# Redesigning a Small Binder Against a Streptomyces Response Regulator

The target is a response regulator transcription factor from an unclassified Streptomyces, and the sequence shown may be only one domain of it. Proteins of this family typically switch genes on or off in response to a signal.

Target sequence: MPTDMLSEERTASRTTLALAVHATDSITARGVEQYFRAFEDIEVQEPGREMDAEVLLVIAGEVTDEVIDRMGWVAQRSRVGGMRIVLVASDIDDWKLVRAFDHGLVCFMMRSTATLAEVRDTVLASRAGRTELPGSIIRSLIDRMQSAQQGVFAPCGPDSAPDAFSPREIDVLRLLADGWDTVEVACRLNYSERTIKSVITHMMSRLGLRNRSHAIAHAIRSGVL

The binder is a minibinder of 63 residues.

Starting binder sequence: MKFKISDDIEAEVDENGEKVIAYYDPDISHEEYKKLPSVALYAMFKAEGISVELDEDLDLIIH

Modelled complex:
Amino acid sequence: MPTDMLSEERTASRTTLALAVHATDSITARGVEQYFRAFEDIEVQEPGREMDAEVLLVIAGEVTDEVIDRMGWVAQRSRVGGMRIVLVASDIDDWKLVRAFDHGLVCFMMRSTATLAEVRDTVLASRAGRTELPGSIIRSLIDRMQSAQQGVFAPCGPDSAPDAFSPREIDVLRLLADGWDTVEVACRLNYSERTIKSVITHMMSRLGLRNRSHAIAHAIRSGVL
Amino acid sequence: MKFKISDDIEAEVDENGEKVIAYYDPDISHEEYKKLPSVALYAMFKAEGISVELDEDLDLIIH
């Protein structure tokens, strides 16, 4: 449940939204910053103060690796737990979308149709607990996952054969074989420890294996490791 | 279509599948926050009629 009126009163001491703006061209950056500075409920962070932003607004035409790297750079240095990223761009490919999600992307807006007023509303909503993503972008990612040609989230194929190891199972086994415990595996793969334990349990049950050492040995004998 | 994900997270796919929206308590944990993309995928998979689960740790499980 969302926190109700008491939580909002506890957060009411912060009535302004700390906003950082990154744009791929300087004229856009200055224009966007100037637009947002006209509003009392938004505080545009000065260059070099991005670590204090509650929301990072990124405006690009093409989402390049440099754009994604910049997101990661700011997110890594953020002093705000769960800094939201709002991206306004022309398009984004599946792999870059996954990387952007890992950095905290919560909203994507098509540059061709987005107005600054809509961007402002989205920025405010993202701090208030609302994400928004175009269905077309999510559907494109789903289609790639179902085609199973690449390891965007999980490579396709082996899960259709009950005796095969899935890519997720292989990733888990490799880390376990390298001596990592389930907490370390979970952290490395960005899952909960409970999920890692479930993957191990389901894999062992499906293959008739009794313990982790047996699973690792089986995988080695199968040539998977 | 609307989905109750947890006490603090709800998701919605609009009538035409054009938007995937999540509503979340701004005070959710960092771990839950990092799972919001999985929530979006789940909602869209369900809207497309594809068999999928979202476990209690918000990890997406595709069958």
């Amino acid at each position: 449940m969302p926190t109700d009126m008491l939580s909002e009163e506890r957060t009411a001491s912060r009535t302004t939204l700390a906003l950082a703006v990154h744009a791929t061209d300087s004229i856009t950056a200055r224009g966007v910053e100037q637009y947002f500075r006209a509003f009392e409920d938004i505080e545009v962070q000065e260059p070099g103060r991005e670590m204090d932003a509650e929301v990072l607004l990124v405006i690009a035409g093409e989402v390049t690796d440099e754009v994604i790297d910049r997101m990661g750079w700011v997110a890594q240095r953020s002093r705000v737990g769960g800094m939201r990223i709002v991206l306004v761009a022309s398009d984004i490919d599946d792999w870059k979308l996954v990387r952007a999600f890992d950095h905290g992307l919560v909203c994507f807006m098509m540059r061709s149709t987005a107005t600054l007023a809509e961007v402002r509303d989205t920025v405010l909503a993202s701090r208030a607990g609302r994400t928004e993503l175009p269905g077309s972008i999510i559907r494109s990612l789903i289609d790639r996952m179902q085609s199973a040609q690449q390891g965007v989230f999980a490579p396709c194929g082996p899960d259709s054969a009950p005796d095969a190891f899935s890519p997720r199972e292989i990733d888990v086994l490799r880390l376990l074989a390298d001596g990592w415990d389930t907490v370390e595996v979970a952290c490395r793969l960005n899952y909960s420890e409970r999920t890692i334990k479930s993957v191990i349990t389901h894999m062992m049950s499906r293959l008739g294996l009794r313990n982790r050492s047996h699973a690792i040995a089986h995988a080695i004998r199968s040539g998977v490791l | 279509m609307k989905f109750k994900i947890s006490d603090d997270i709800e998701a919605e796919v609009d009538e035409n599948g054009e938007k995937v929206i999540a509503y979340y308590d701004p005070d959710i944990s960092h771990e839950e926050y990092k799972k919001l993309p999985s929530v979006a995928l789940y909602a869209m998979f369900k809207a497309e009629g594809i068999s999928v689960e979202l476990d209690e740790d918000l990890d997406l499980i595709i069958h």

No laboratory test stands behind any of this: the structures are computed, and so is every effect on binding.

The binder meets the target in two ways. Its third strand, with the loop just before it, runs alongside a target strand. Here the backbones of Glu18, Val20, Ala22 and Tyr24 hydrogen-bond with the backbones of the target's Gly135, Leu133, Thr131 and Gly129. Side chains add to this: the binder's Lys19 forms a salt bridge with the target's Glu132, while Ile21 and Tyr23 lie against its Arg130. The binder's first helix supplies the second surface. Its Leu41, Met44 and Phe45 rest on a greasy patch that includes the target's Ile138, Leu141, Ile142 and Met145, Tyr33 sits by Gly82, Arg84 and Val106, and Glu48 pairs with Arg139. Each round below changes the parent, the best design so far.

Round 1. The change is p.Ile21Leu, in the binder's third strand. Ile21 rests against the target's Arg130. The swap is expected to reduce affinity, so the parent stays as it was. Leu21 still rests on Arg130 and also reaches Glu132, so the contacts don't explain the loss. Both side chains are nonpolar and equal in size, which leaves their different shapes as a possible but unproven cause.

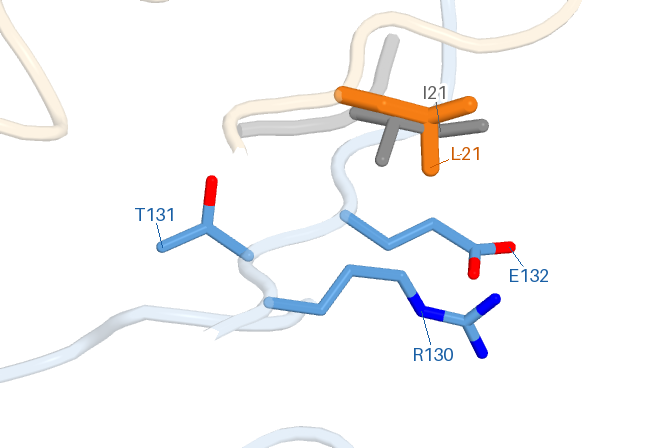
p.Ile21Leu in the binder, with the old side chain in gray, the new one in orange and the target's Arg130, Thr131 and Glu132 in blue. Each close-up shows one of several predicted models, with close polar atoms joined by dashes; the description keeps to bonds found in a majority of the models.

Round 2. Three changes arrive together: p.Asp8Gln, p.Ala22Glu and p.Asp57Arg. Asp8 and Asp57 sit in loops and have no lasting contact with the target. Ala22, in the third strand, touches Thr131 and hydrogen-bonds to it through its backbone. The trio is predicted to be strongly harmful and is dropped. The model can't place this variant reliably on the target, so there are no new contacts to compare. One plausible factor is that Glu22 puts a charge where a small nonpolar side chain had been, but the three changes can't be separated.

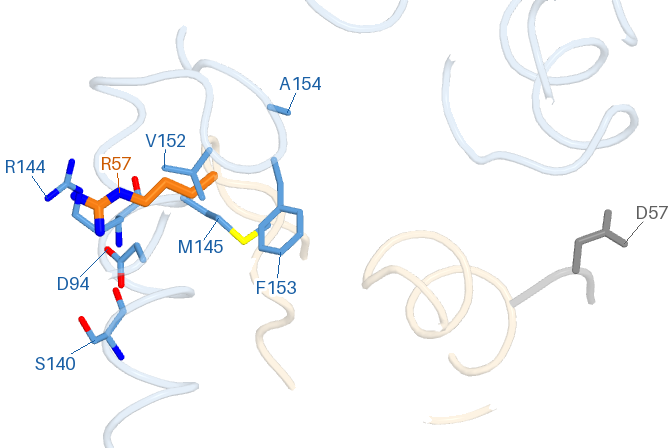
p.Asp57Arg laid onto the earlier design's pose, with the target's Asp94, Arg144 and Phe153 among the residues drawn.

Round 3. The next set is p.Lys19Arg, p.Val20Thr and p.Ile50Pro. Lys19 forms the salt bridge with the target's Glu132. Val20 pairs backbone to backbone with Leu133 and rests its side chain on Ile138. Ile50, in a loop, makes only slight contact with Ile142 and Gln146. The calculation strongly disfavors the combination, and the parent is kept. Again no trustworthy placement emerges. Arginine keeps lysine's positive charge, so charge at position 19 is not an obvious culprit. Threonine is more polar than valine, which may suit the greasy Ile138 less well, though the blame can't be assigned.

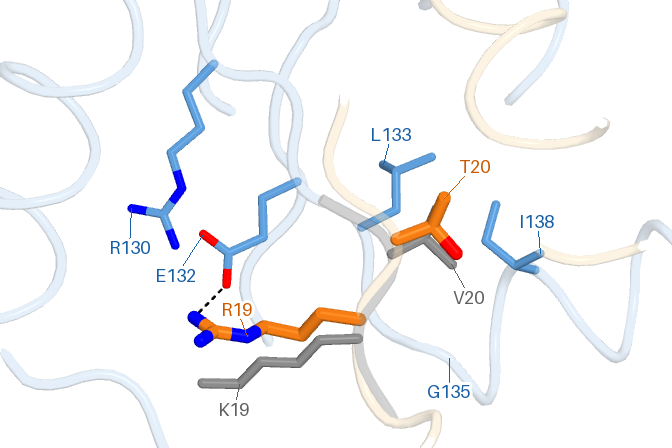
p.Lys19Arg and p.Val20Thr in the binder, near the target's Glu132, Leu133 and Ile138.

Round 4. A single change, p.Val20Pro, returns to the strand residue that pairs with the target's Leu133 and rests on Ile138. Predicted binding is sharply reduced, and the change isn't carried forward. Because it was made alone, the loss belongs to this substitution. The variant has no dependable predicted position on the target, but proline lacks the backbone N-H that other residues can offer for hydrogen bonding, so it probably disturbs the strand pairing.

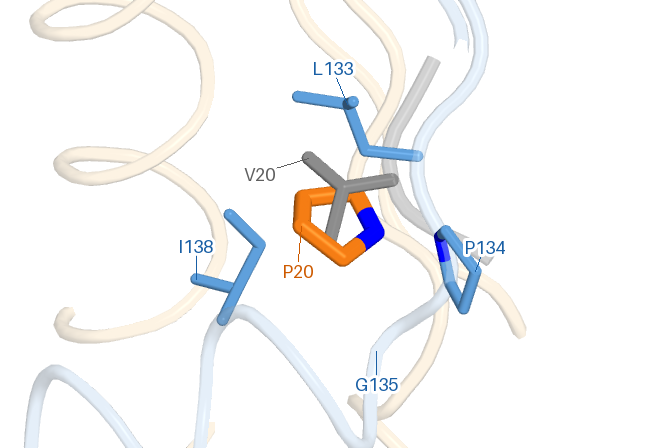
p.Val20Pro laid onto the earlier design's pose, beside the target's Leu133, Pro134 and Ile138.

Round 5. Here p.Ala22Val, p.Asp25Asn and p.Phe45Tyr are made at once. Ala22 pairs with the target's Thr131, Asp25 is a loop residue without a steady contact, and Phe45, on the first helix, rests on Ile142 and Met145. The variant is predicted to bind more weakly, so the parent remains. Val22 keeps every contact Ala22 had, and Asn25 still has none. Tyr45 holds on to Ile142 but loses Met145, while the binder's His30 gains a hydrogen bond to the backbone of Gly82. Tyrosine's added polarity may fit this greasy patch less well, although the other two changes could also contribute.

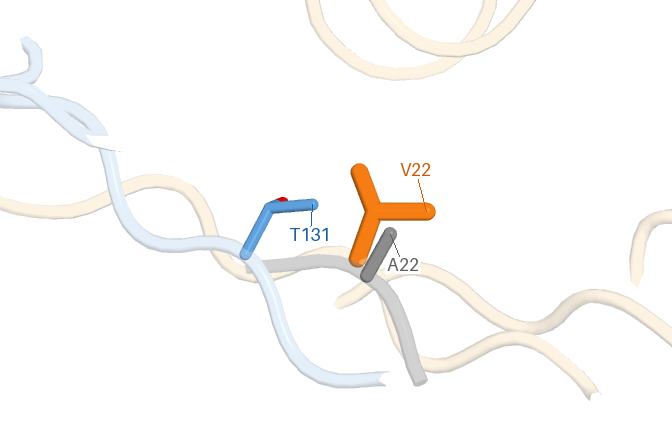
p.Ala22Val in the binder, next to the target's Thr131.

Round 6. This round combines p.Glu18Ile, p.Lys19Gln and p.Phe45Tyr. Glu18 pairs with Gly135 through its backbone, Lys19 forms the salt bridge with Glu132, and Phe45 covers Ile142 and Met145. Together they are expected to reduce affinity by a wide margin, and none is kept. The model gives no reliable arrangement for the variant. Glutamine is uncharged and can't form a salt bridge with Glu132, which may be part of the problem, but the set doesn't show how much each change matters.

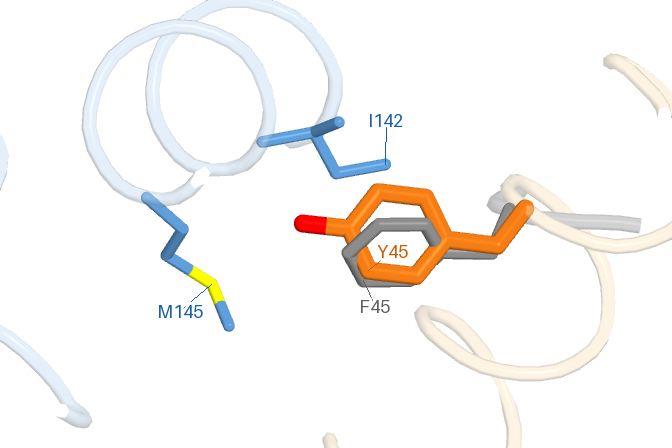
p.Phe45Tyr laid onto the earlier design's pose, by the target's Ile142 and Met145.

Round 7. The changes are p.Gly17Asp, p.Val20Asn and p.Asp25Trp. Gly17, in the loop before the third strand, hydrogen-bonds to the target's Arg139 through its backbone. Val20 pairs with Leu133 and rests on Ile138, and Asp25 has no steady contact. The set is predicted to be very harmful, leaving the parent in place. With no settled pose, the new contacts are unknown. Asn20 swaps a greasy side chain for a polar one beside Ile138, a likely handicap, though the other two changes may share the blame.

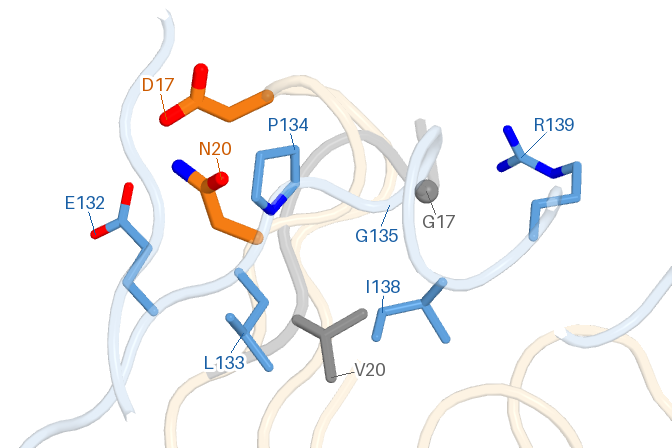
p.Gly17Asp and p.Val20Asn laid onto the earlier design's pose, near the target's Leu133, Ile138 and Arg139.

Round 8. One change is made, p.Ala22Ile. Ala22 pairs with the backbone of Thr131 and rests on that same target residue. The swap is predicted to be helpful, and Ile22 becomes part of the parent. The contacts tell a mixed story. Ile22 keeps the backbone pairing with Thr131, but the closer side-chain contact is no longer seen. Elsewhere, His30 now meets Gly82 and Lys34 reaches Asn190 through its backbone, while Tyr24 loses its contacts with Arg84 and Val20 its contact with Ile138. Isoleucine is larger and greasier than alanine, but these contacts don't show clearly why it does better.

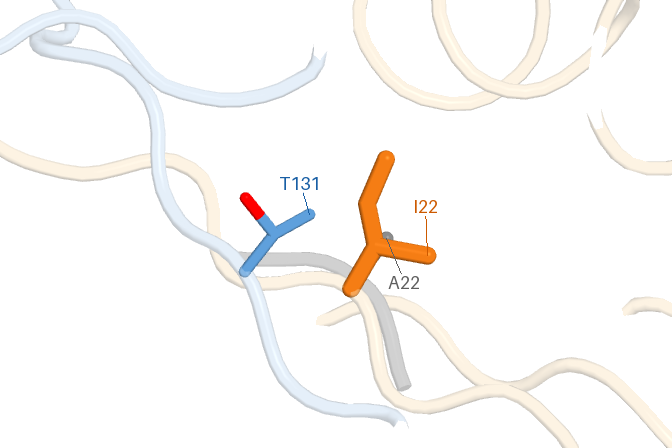
p.Ala22Ile in the binder, beside the target's Thr131.

Round 9. Onto the Ile22 parent go p.Ile28Asp, p.Lys35His and p.Asp55Tyr. Ile28, in a loop, only grazes the target's Arg84. Lys35, on the first helix, hydrogen-bonds to the backbone of Asn190, and Asp55, in the fourth strand, lies at the edge of contact with Thr195. The calculation disfavors the trio, and all three are left behind. Asp28 and His35 have no steady contact, and Tyr55 still only grazes Thr195. Leu36 gains contact with Phe101 and Thr131, but Tyr24 loses its hold on Ser126, Gly129 and Arg130. Losing Lys35's hydrogen bond may matter, but the changes can't be told apart.

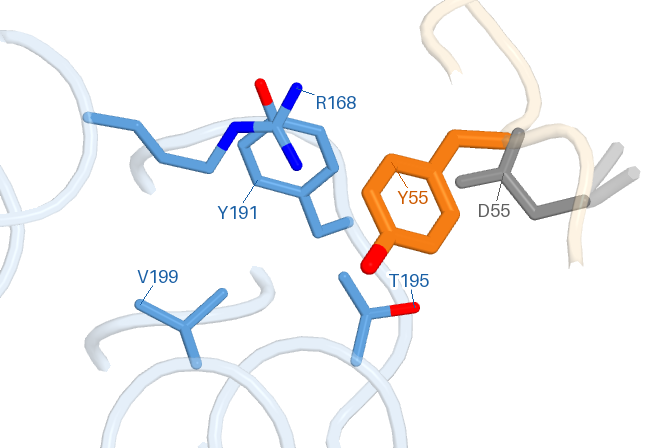
p.Asp55Tyr in the binder, with the target's Arg168, Tyr191 and Thr195 nearby.

Round 10. The change is p.Ile21Val, at the strand position that rests on Arg130. Predicted binding is essentially unchanged, so the parent keeps Ile21. Val21 stays against Arg130, though Lys34 and Lys35 lose their hydrogen bonds to Asn190 and Asp59 its contact with Tyr191. Valine is only slightly smaller than isoleucine and just as nonpolar, which probably explains why so little changes.

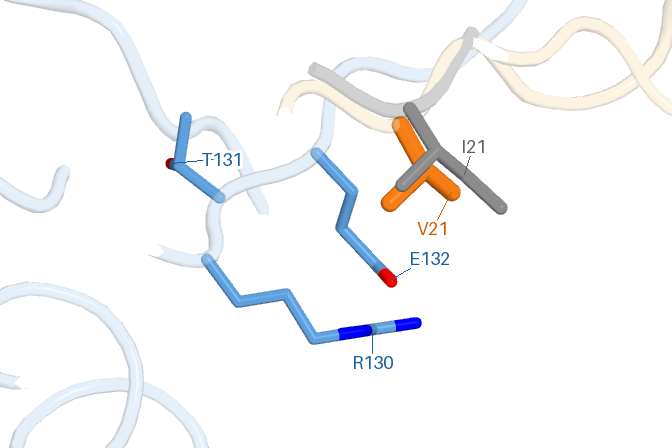
p.Ile21Val in the binder, facing the target's Arg130 and Glu132.

Round 11. Three changes are combined: p.Tyr23Asn, p.Glu48Gln and p.Leu60His. Tyr23 lies against the target's Arg130, Glu48 forms a salt bridge with Arg139, and Leu60 lightly touches Arg168. The variant is predicted to bind more weakly, and the parent stands. Asn23 and Gln48 are left with only slight contacts, and His60 has none that lasts. Tyr24 regains a hydrogen bond to Arg84, and Ile61 and His63 find new partners in Met145 and Asp102, evidently without making up the difference. Glutamine has no negative charge to offer Arg139, a likely contributor that this mixed set can't isolate.

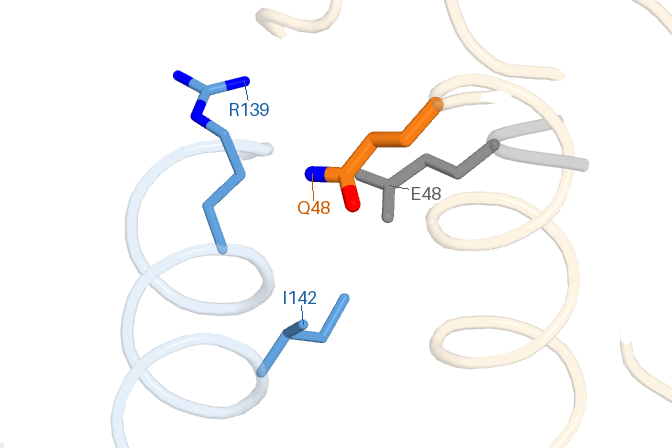
p.Glu48Gln in the binder, near the target's Arg139 and Ile142.

Round 12. A lone change, p.Tyr33Arg, falls on the first helix. Tyr33 rests on the target's Gly82, Arg84, Gly104 and Val106, and its side chain hydrogen-bonds to the backbone of Gly104. The swap is expected to reduce affinity, so Tyr33 stays. Arg33 instead hydrogen-bonds to the backbone of Gly82 and sits close to the target's Arg84. Two positive charges near each other repel, which may account for some of the loss, along with the missing contacts to Gly104 and Val106.

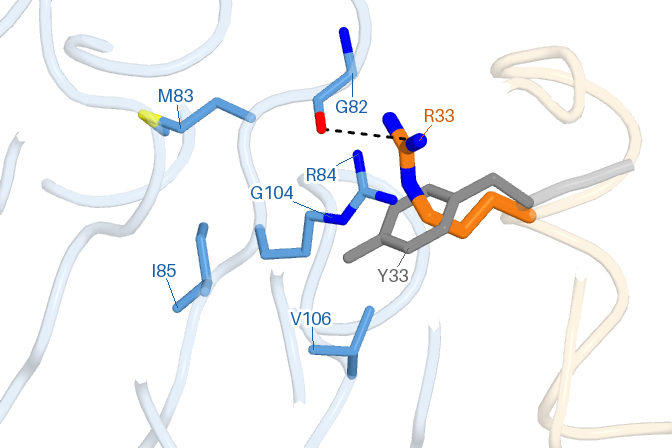
p.Tyr33Arg in the binder, with the target's Gly82, Arg84 and Val106 drawn.

Round 13. The set is p.Ile22Met, p.Met44Asn and p.Ile62Val. Ile22 pairs with Thr131 through its backbone, Met44 covers Gly135, Ile138 and Ile142, and Ile62 grazes Met145 and Gln149. Predicted binding is reduced, and no change is kept. Met22 actually gains side-chain contact with Thr131 and Leu133, whereas Asn44 keeps only Ile138 and Val62 only a slight touch of Met145. A polar asparagine is probably a poor match for the greasy surface under position 44, but the round doesn't prove that it causes the drop.

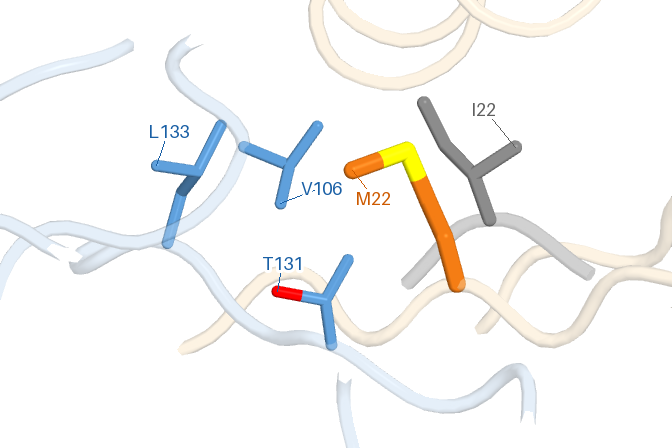
p.Ile22Met in the binder, near the target's Val106, Thr131 and Leu133.

Round 14. This round joins p.Tyr23Asp, p.Tyr33Arg and p.Phe45Met. Tyr23 rests on Arg130, Tyr33 covers the area around Gly82, Arg84, Gly104 and Val106, and Phe45 lies on Ile142. The combination is favored by the calculation, and all three changes enter the parent. Asp23 forms a salt bridge with the target's Arg130, Met45 keeps the contact with Ile142, and Arg33 again holds Gly82 while sitting near Arg84. Asp23's negative charge suits Arg130, a plausible source of the gain. Arg33 was unfavorable alone in round 12, so its companions, or the combination, seem to outweigh it, but their separate shares are unknown.

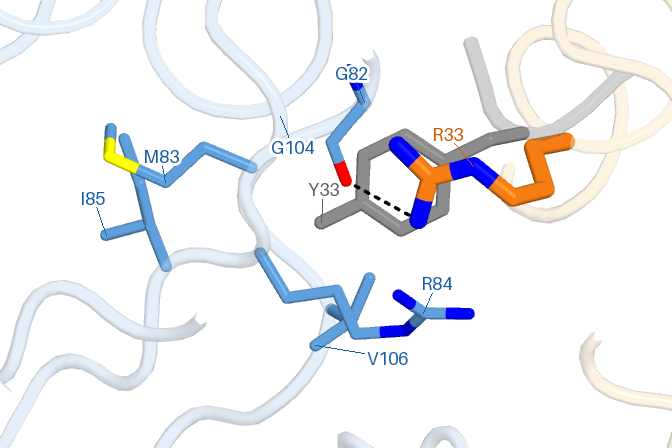
p.Tyr33Arg in the three-change variant, with the target's Gly82, Arg84 and Val106 drawn.

Round 15. The change is p.Met45Trp, on the first helix, where Met45 rests on the target's Ile142. It is predicted to be harmful, and Met45 is retained. Trp45 touches both Ile142 and Met145, so it gains a neighbor, while Ile21 loses its contact with Glu132. More contact clearly doesn't mean better predicted binding here. Tryptophan's bulk may be hard to accommodate, but the contacts alone don't settle it.

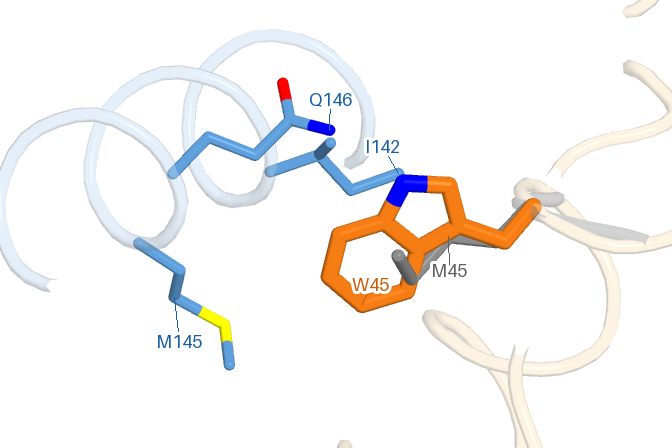
p.Met45Trp in the new pose with the old binder laid over it, near the target's Ile142, Met145 and Gln146.

Round 16. The change p.Ile21Val is tried again, now in the updated parent, where Ile21 touches both Arg130 and Glu132. The calculation sees no real difference, and Ile21 stays. Val21 makes the same two contacts, as might be expected from such a similar nonpolar side chain.

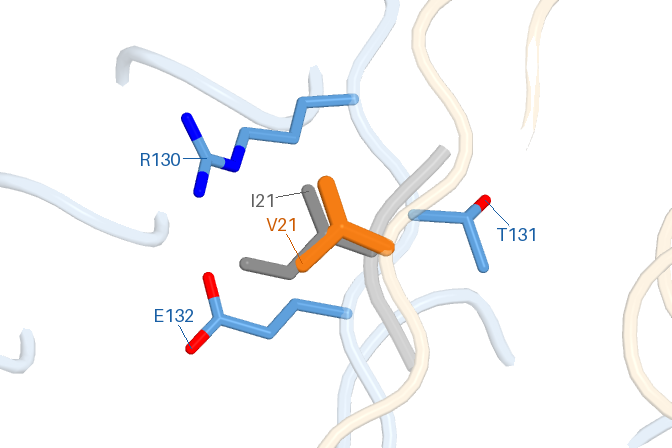
p.Ile21Val in the updated binder, beside the target's Arg130, Thr131 and Glu132.

The best design overall is therefore the parent from round 14. It carries p.Ala22Ile, p.Tyr23Asp, p.Tyr33Arg and p.Phe45Met, and is predicted to bind far more tightly than the starting design.

Final binder sequence: MKFKISDDIEAEVDENGEKVIIDYDPDISHEERKKLPSVALYAMMKAEGISVELDEDLDLIIH

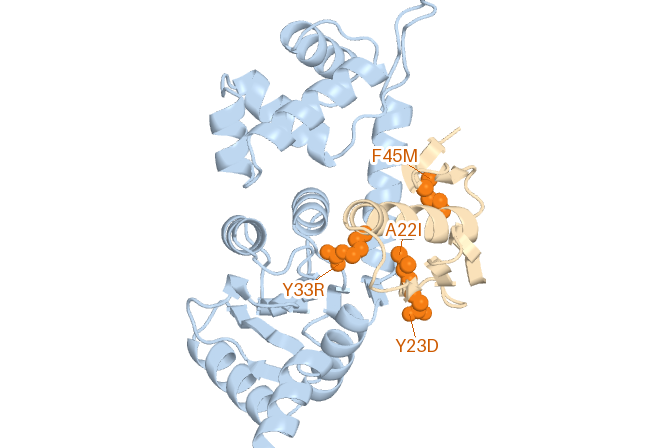
The whole final complex, with the target in pale blue, the binder in pale orange and the side chains that differ from the start as orange spheres.

What does this target want from a binder? First, the predictions favor a strand that pairs cleanly with the target's residues 129 to 135. Position 20 is the most sensitive point tested there: proline alone is strongly disfavored, and the sets containing threonine or asparagine also do badly, so a greasy valine is the safer choice. At position 22, isoleucine is the one change shown to help by itself. Sets with glutamate, valine or methionine there fare worse, though their partners may be to blame. Position 21 accepts isoleucine or valine equally, but not leucine.

Second, charges should match. The final model pairs the binder's Lys19 with the target's Glu132, Asp23 with Arg130 and Glu48 with Arg139. The evidence for each pair is indirect, since every change at these positions came with others. Position 33 calls for caution: arginine near the target's Arg84 is disfavored alone and acceptable only in the company of round 14.

Third, the helix should present greasy side chains, such as Leu41, Met44 and Met45, to Ile138, Leu141, Ile142 and Met145. At position 45, tryptophan is disfavored in place of methionine, and both sets containing tyrosine do poorly. The predictions advise against proline in the pairing strand, polar groups facing the greasy patch, and extra bulk added only to gain contacts.